# Nanobody design against an Acidimicrobiales nucleotidyltransferase

A phenylalanine is the only aromatic residue in a largely helical, acidic patch of the target, a nucleotidyltransferase from an Acidimicrobiales bacterium. The binder is a 113-residue nanobody, numbered sequentially along its chain. All structures and binding effects described here are computed, with none measured.

Target sequence: MSRIDAQKAQLQKARDFLDRILNSEENEIQRAAAIQAFEVGFELAWKYLKNLVEENGTLVASPKSVFREAAKQGLLESPEVWFDFLIARNNTVHTYIEDLANEVYKFIRISFLDELDKLIRIEI

Starting nanobody: QVQLQESGGGLVQPGGSLRLSCAASGTLSKYFEVGWYRQAPGKERELVASIISGRELKYAESVEGRFTISRDNVKNTLYLQMNSLKPEDTAMYYCRDGLSGSWGQGTQVTVSS

At the start, the binder's CDR1 lies against target D99, L100 and E103, while its F32 and L99 touch that phenylalanine, F107. Binder R96 forms a salt bridge with target D84, and framework residues Y37 and W103 rest on target E80. Each candidate is made from the template, the best design so far, and its mutations carry forward only if it becomes the new template.

## 1. Position 33

The mutation is E to T at position 33 in CDR1, where the glutamate sits close to the like charge of target D84. It is predicted to weaken binding. No reliable pose emerges, so removing the apparent repulsion is not enough in this template.

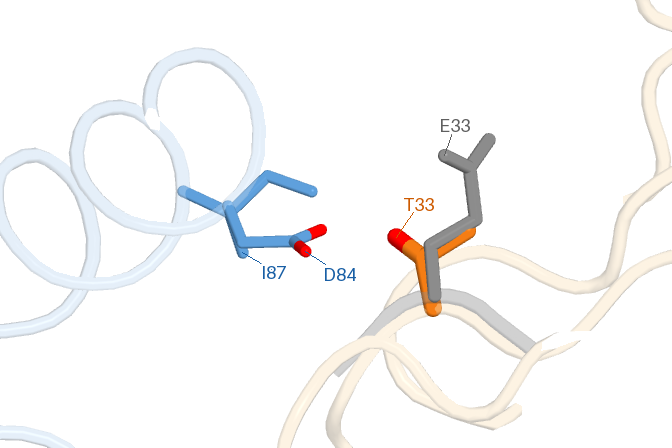
E to T at position 33, overlaid on the template's pose near target D84 and I87, with the old side chain gray, the new one orange and target residues blue. These views use one predicted model apiece and draw its polar contacts as dashes; a bond that most other predictions lack is treated as absent in the text.

## 2. Positions 29, 31, 32 and 98

This candidate combines S to A at position 29, Y to M at 31, F to N at 32 and G to K at 98. S29 hydrogen-bonds to target E103, Y31 covers target D99, L100 and E103, and F32 contacts target A88, E103, V104 and F107. G98, in CDR3, grazes target D84 and F107.

The candidate scores below the template and has no dependable placement. Losing both rings may leave too little nonpolar surface in CDR1.

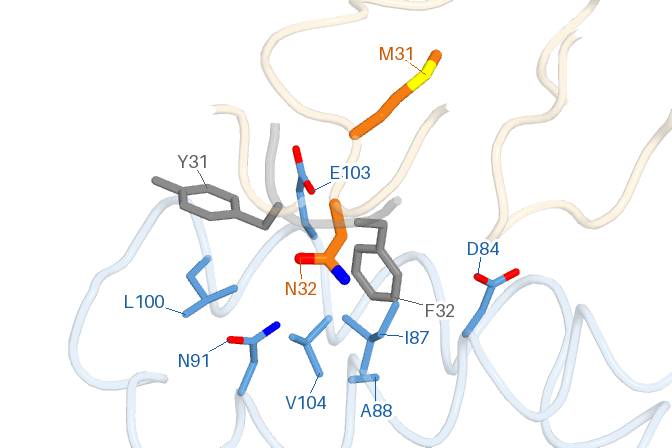
F to N at position 32 and Y to M at 31, overlaid on the template's pose beside target A88, L100 and E103.

## 3. Positions 31, 32 and 101

The mutations are Y to F at position 31, F to L at 32 and G to Q at 101. The two rings span the target from L100 to F107, while G101 in CDR3 has no steady partner.

This is a better predicted binder and becomes the template. F31 keeps the tyrosine's contacts. L32 sits against target I87, A88 and F107 and adds a backbone hydrogen bond to E103. Q101 touches target V81 and F107 and hydrogen-bonds to D84, and binder L99 now reaches target K106. The broader coverage plausibly helps, though the credit cannot be divided.

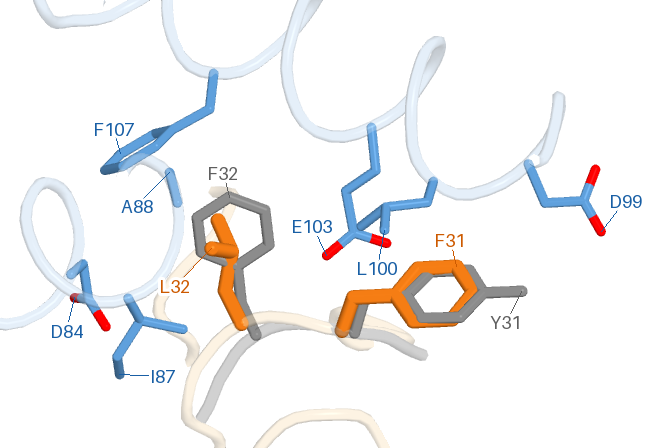
F to L at position 32 and Y to F at 31, with target I87, A88, L100, E103 and F107.

## 4. Positions 32, 52, 98 and 99

Here the changes are L to Y at position 32, I to L at 52, G to N at 98 and L to D at 99. L32 and the CDR2 residue I52 both touch target I87, G98 skims D84 and F107, and L99 lies across target E103, K106 and F107.

The set is predicted to be very damaging, leaving the pose uncertain. One suspect is the aspartate, which would put negative charge beside target E103.

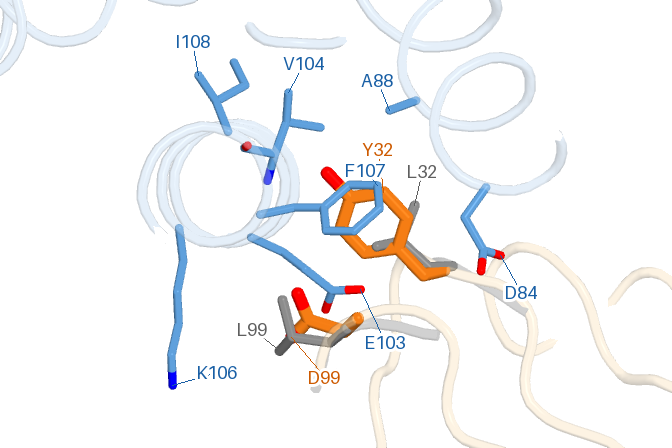
L to Y at position 32 and L to D at 99, overlaid on the template's pose near target E103, K106 and F107.

## 5. Positions 31, 33, 53 and 98

F to R at position 31 comes with E to Y at 33, S to R at 53 and G to Y at 98. F31 covers target D99, L100 and E103. The rest make glancing contacts with the target: E33 with D84 and I87, S53 with N91, and G98 with D84 and F107.

A much weaker binder is expected, and the model cannot place it with confidence. So many large side chains may crowd the helices.

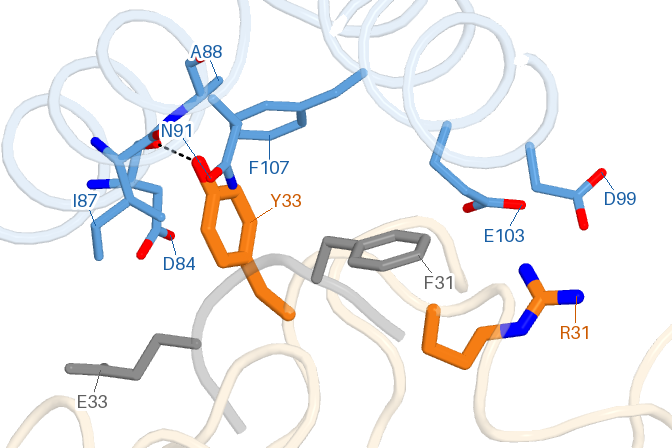
E to Y at position 33 and F to R at 31, with target D84, I87, D99 and E103.

## 6. Position 96

The sole mutation is R to F at position 96 in CDR3. The arginine pairs with target D84, rests on E80 and hydrogen-bonds to the E80 backbone.

The candidate scores far below the template, without a settled pose. A phenyl ring offers neither charge nor hydrogen bonds, which this acidic spot probably needs.

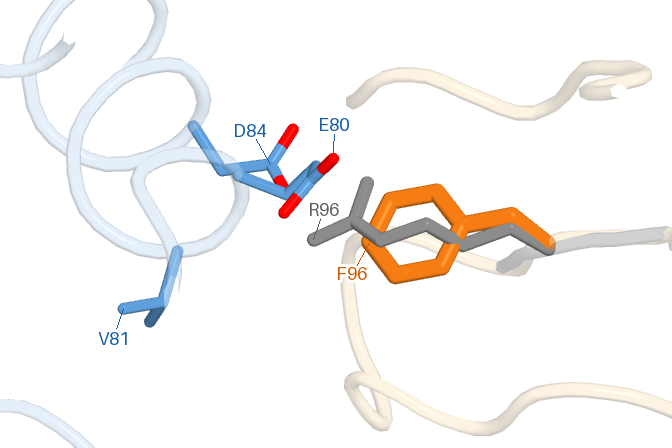
R to F at position 96, overlaid on the template's pose beside target E80, V81 and D84.

## 7. Positions 31, 52, 98 and 99

This candidate carries F to Y at position 31, I to M at 52, G to N at 98 and L to R at 99. On the target, F31 meets D99, L100 and E103, I52 meets I87, G98 brushes D84 and F107, and L99 covers E103, K106 and F107.

The combination is predicted to weaken binding sharply, and its placement is unreliable. Tyrosine at 31 fits the starting interface, so suspicion falls more on the others, such as arginine beside target K106.

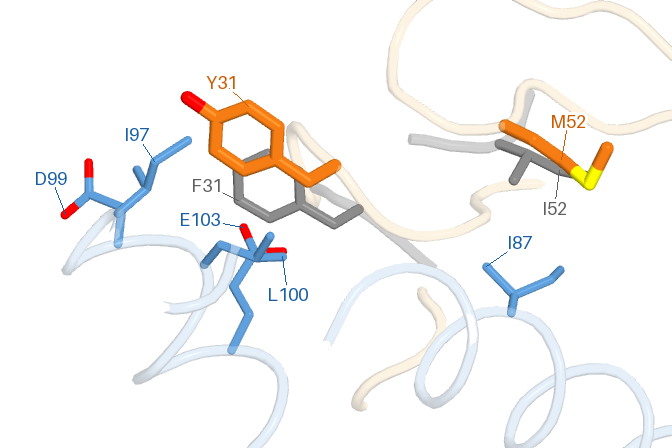
F to Y at position 31 and I to M at 52, with target I87, D99, L100 and E103.

## 8. Position 33

E to T at position 33 is now made in the template carrying F31, L32 and Q101. Here the glutamate only grazes target D84 and I87.

The mutation is predicted to be highly advantageous and joins the template. T33 hydrogen-bonds to target D84 through both side chain and backbone, a sensible role for a short, neutral donor facing a carboxylate. Since the same mutation scores below the starting design in candidate 1, its value appears to depend on the changes from candidate 3, which may seat the loop differently.

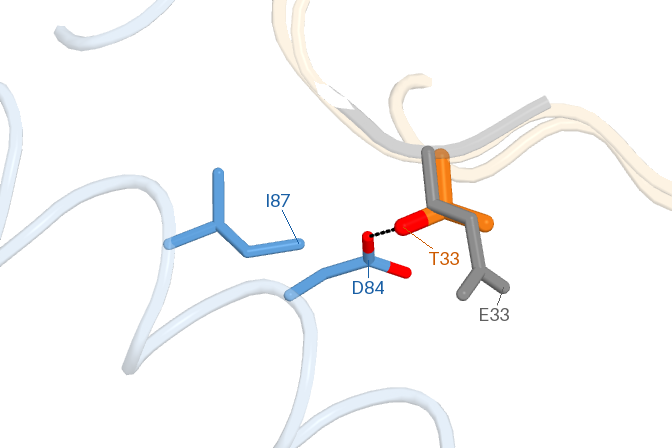
E to T at position 33, with target D84 and I87.

## 9. Positions 31, 52, 96 and 99

The mutations are F to H at position 31, I to V at 52, R to K at 96 and L to E at 99. These residues respectively contact the target around L100, at I87, at E80 and D84, and around F107.

The result is a far poorer predicted binder with no trustworthy pose. Lysine keeps the charge but may miss arginine's hydrogen-bond geometry, and glutamate could repel target E103. Neither effect is isolated.

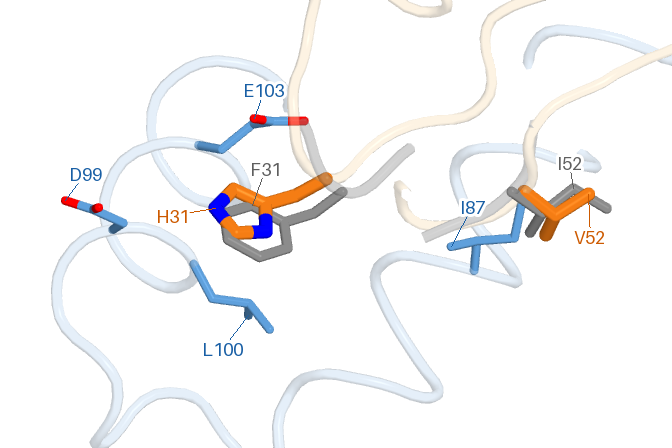
F to H at position 31 and I to V at 52, overlaid on the template's pose near target I87, L100 and E103.

## 10. Positions 28, 52, 53 and 58

L to W at position 28 accompanies I to V at 52, S to N at 53 and K to N at 58. L28 has no steady partner, I52 touches target I87, S53 skims I87 and N91, and K58 lies near the like charge of target K64.

This candidate is expected to be a stronger binder and becomes the template. N53 hydrogen-bonds to target N91, V52 keeps the I87 contact, and neither W28 nor N58 engages the target steadily. Binder L32 gains contact with target D84, while S29 loses its hydrogen bond to E103. The new amide pairing and reduced repulsion may both contribute.

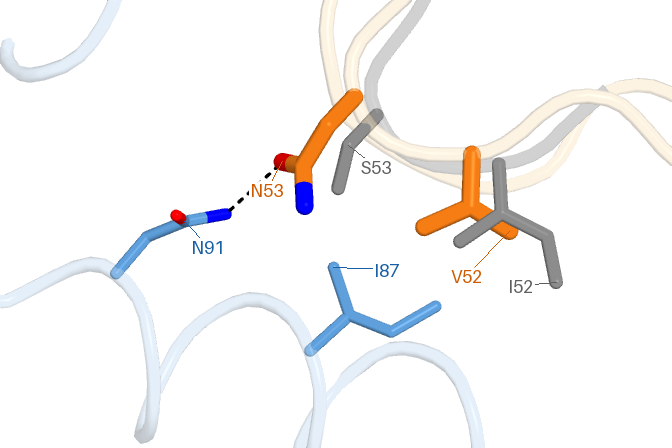
S to N at position 53 and I to V at 52, with target I87 and N91.

## 11. Position 98

G to Y at position 98 replaces a glycine that only brushes target D84 and F107. It is predicted to be severely damaging, and no clear pose is found. The light contact may reflect a space too tight for a ring, or CDR3 may need glycine's backbone freedom.

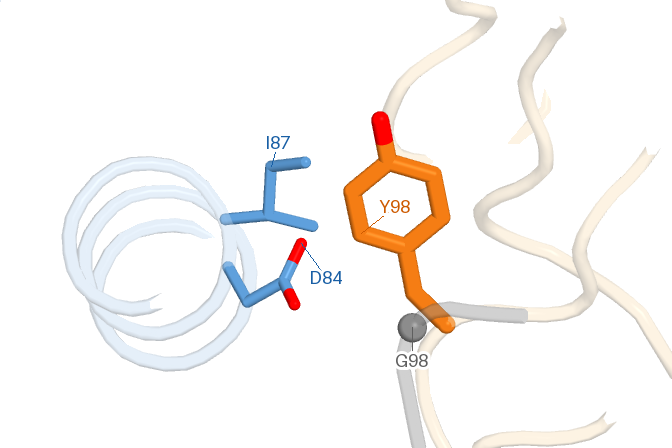
G to Y at position 98, with target D84 and I87.

## 12. Position 31

F to K at position 31 exchanges the ring lying on target D99, L100 and E103 for a positive charge. The candidate scores far below the template.

K31 still touches target L100 and E103 and keeps the backbone hydrogen bond, but it loses D99 and forms no salt bridge. Binder S29 regains its bond to target E103, while N53 loses its bond to N91. Despite the nearby acids, this spot seems to prefer a nonpolar face.

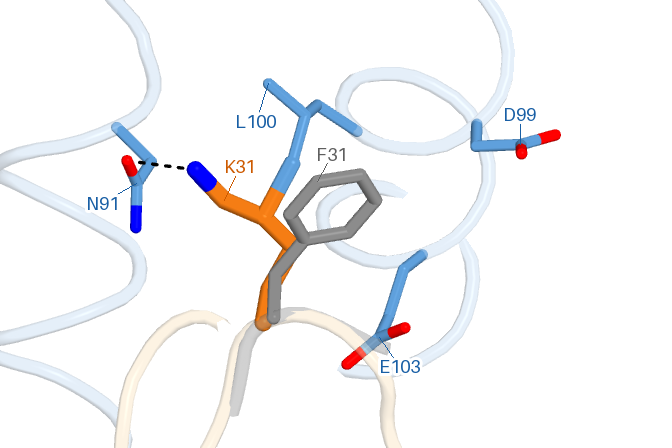
F to K at position 31, with target N91, D99, L100 and E103.

## 13. Positions 31, 32 and 98

The changes are F to L at position 31, L to A at 32 and G to P at 98. F31 lies over target L100 and its neighbors, L32 contacts target D84, I87, A88, E103 and F107, and G98 grazes D84 and F107.

A much weaker binder is expected, with its position on the target unresolved. Alanine probably leaves a gap between the helices, and proline may distort CDR3.

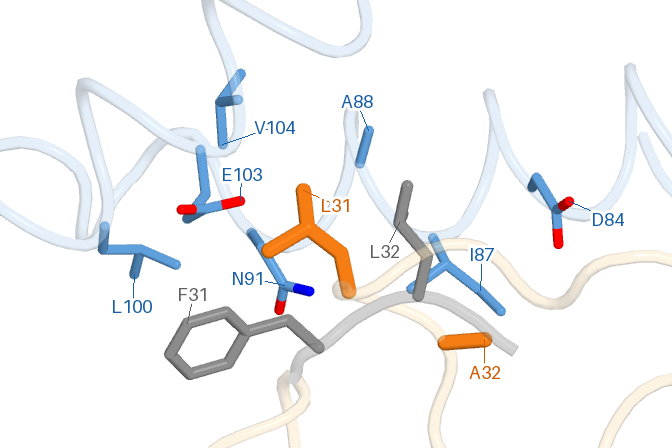
F to L at position 31 and L to A at 32, with target I87, A88, L100 and E103.

## 14. Positions 33, 98 and 99

This candidate has T to I at position 33, G to F at 98 and L to I at 99. T33 hydrogen-bonds to target D84, G98 skims D84 and F107, and L99 rests on target E103, K106 and F107.

Together they are predicted to weaken binding greatly, and the pose is doubtful. Isoleucine lacks threonine's hydroxyl, and a ring at 98 may cause the same trouble as in candidate 11.

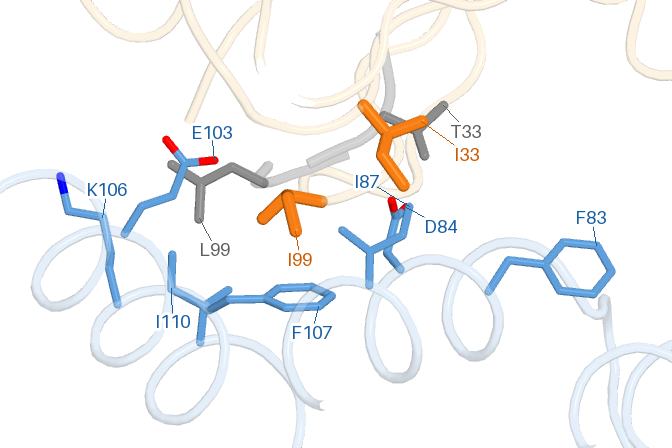
L to I at position 99 and T to I at 33, overlaid on the template's pose near target D84, K106 and F107.

## 15. Positions 32, 53 and 98

L to Q at position 32 is combined with N to D at 53 and G to E at 98. L32 sits between target I87 and F107, N53 bonds to target N91, and G98 lies lightly against D84 and F107.

This is a far poorer predicted binder that lacks a reliable placement. Adding acids against an acidic surface, while making a nonpolar contact polar, is a likely cause.

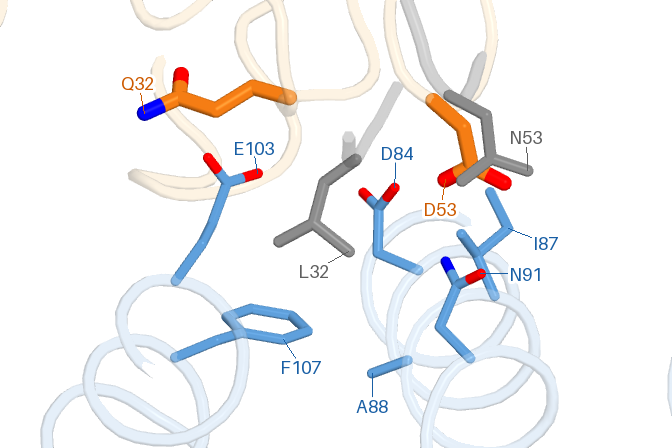
L to Q at position 32 and N to D at 53, overlaid on the template's pose beside target I87, N91 and F107.

## 16. Position 29

The mutation is S to K at position 29, where the serine makes only slight contact with target E103. It is predicted to be very damaging, with no dependable pose. The old contact does not explain this, though lysine might disturb CDR1 or approach target K106.

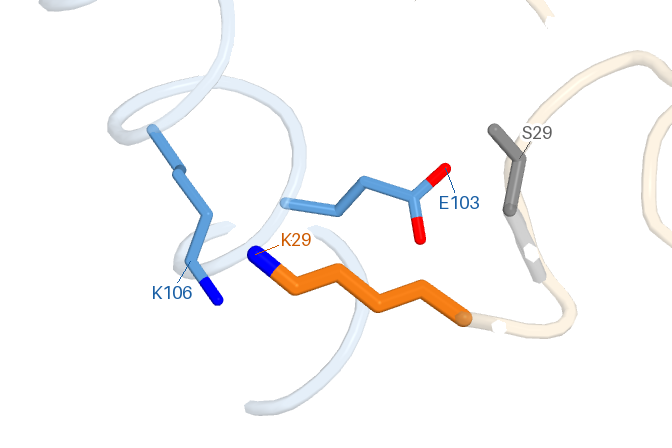
S to K at position 29, overlaid on the template's pose near target E103 and K106.

## 17. Positions 29, 31, 53 and 96

The mutations are S to P at position 29, F to H at 31, N to E at 53 and R to L at 96. On the target, S29 grazes E103, F31 covers D99, L100 and E103, N53 bonds to N91, and R96 holds E80 and D84.

The candidate scores far below the template and cannot be placed reliably. Losing the arginine's salt bridge could be enough, judging by candidate 6.

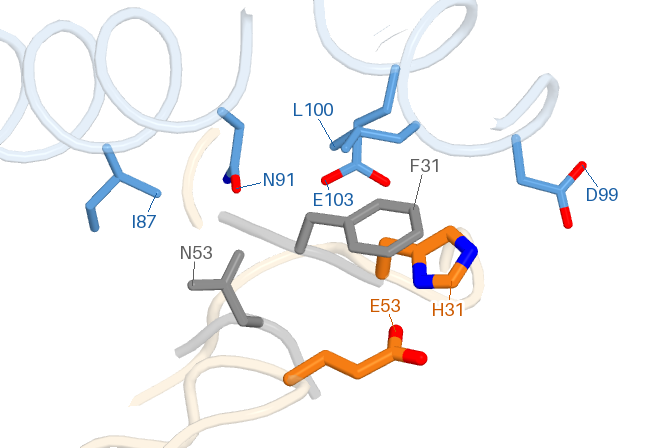
F to H at position 31 and N to E at 53, overlaid on the template's pose beside target N91, L100 and E103.

## 18. Positions 29, 31, 52 and 96

S to F at position 29 comes with F to V at 31, V to D at 52 and R to L at 96. S29 and F31 border target E103, V52 touches target I87, and R96 pairs with target D84.

A far weaker binder is expected, and its pose stays undetermined. The salt bridge is again impossible, and aspartate is probably a poor partner for nonpolar I87.

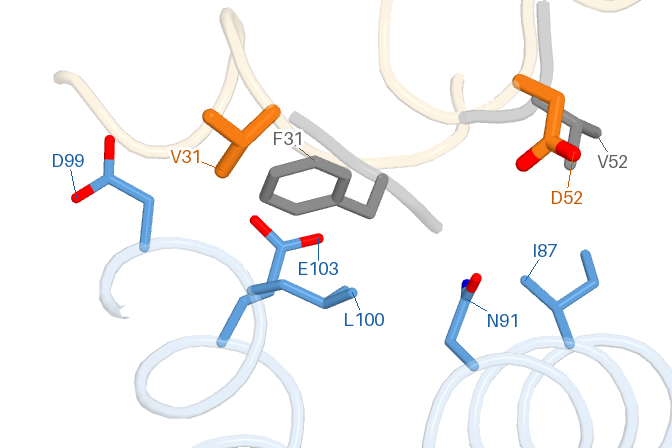
F to V at position 31 and V to D at 52, overlaid on the template's pose near target I87, L100 and E103.

## 19. Position 31

F to G at position 31 removes the side chain covering target D99, L100 and E103. This is predicted to weaken binding. Only the backbone hydrogen bond to E103 remains at this position, suggesting that the ring's packing matters. Glycine costs less than lysine does in candidate 12, so an ill-suited side chain may be worse here than none.

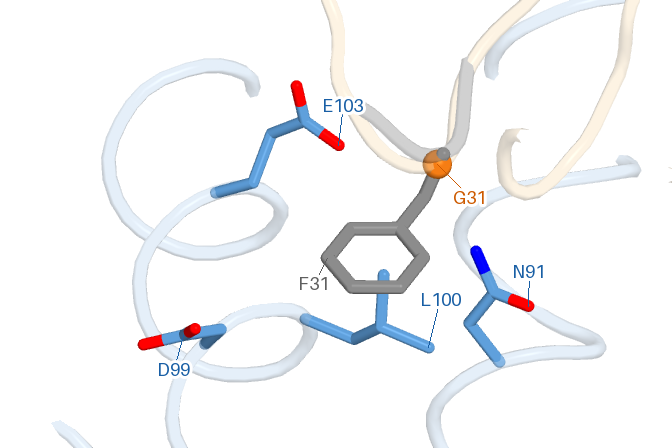
F to G at position 31, with target N91, D99, L100 and E103.

## What this target wants from a binder

The best design is candidate 10, which also carries the mutations of candidates 3 and 8. It is expected to be a much stronger binder than the start, and its interface is modelled with confidence.

Final nanobody: QVQLQESGGGLVQPGGSLRLSCAASGTWSKFLTVGWYRQAPGKERELVASIVNGRELNYAESVEGRFTISRDNVKNTLYLQMNSLKPEDTAMYYCRDGLSQSWGQGTQVTVSS

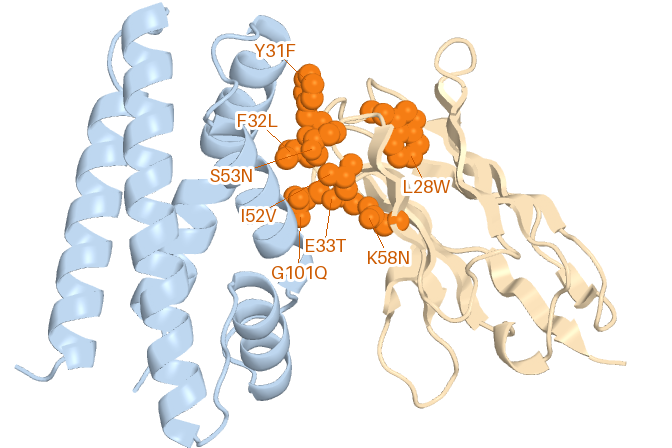
The whole final complex, with the target pale blue, the binder pale orange and side chains that differ from the start shown as orange spheres.

The predictions favor surrounding target D84 with donors: the binder's positively charged R96 and neutral T33 and Q101. The threonine helps only in the template that already has F31, L32 and Q101. Target E103 takes hydrogen bonds from the backbone of binder residues 30 to 32, and binder K30 pairs with target D99.

The favored nonpolar contacts are a ring at binder position 31 over target L100, leucines at 32 and 99 against target F107, and a small aliphatic residue at 52 on target I87. At the edges, binder N53 supplies an amide for target N91, while framework Y37 and W103 rest on target E80.

Single mutations argue against phenylalanine at binder position 96, tyrosine at 98, lysine at 29, and lysine or glycine at 31. Glycine is the safest choice at 98, since every candidate replacing it scores below its template. New acids at 52, 53, 98 or 99 also look unfavorable, though they appear only alongside other mutations. Even on this acidic surface, the predictions favor positive charge only at particular positions.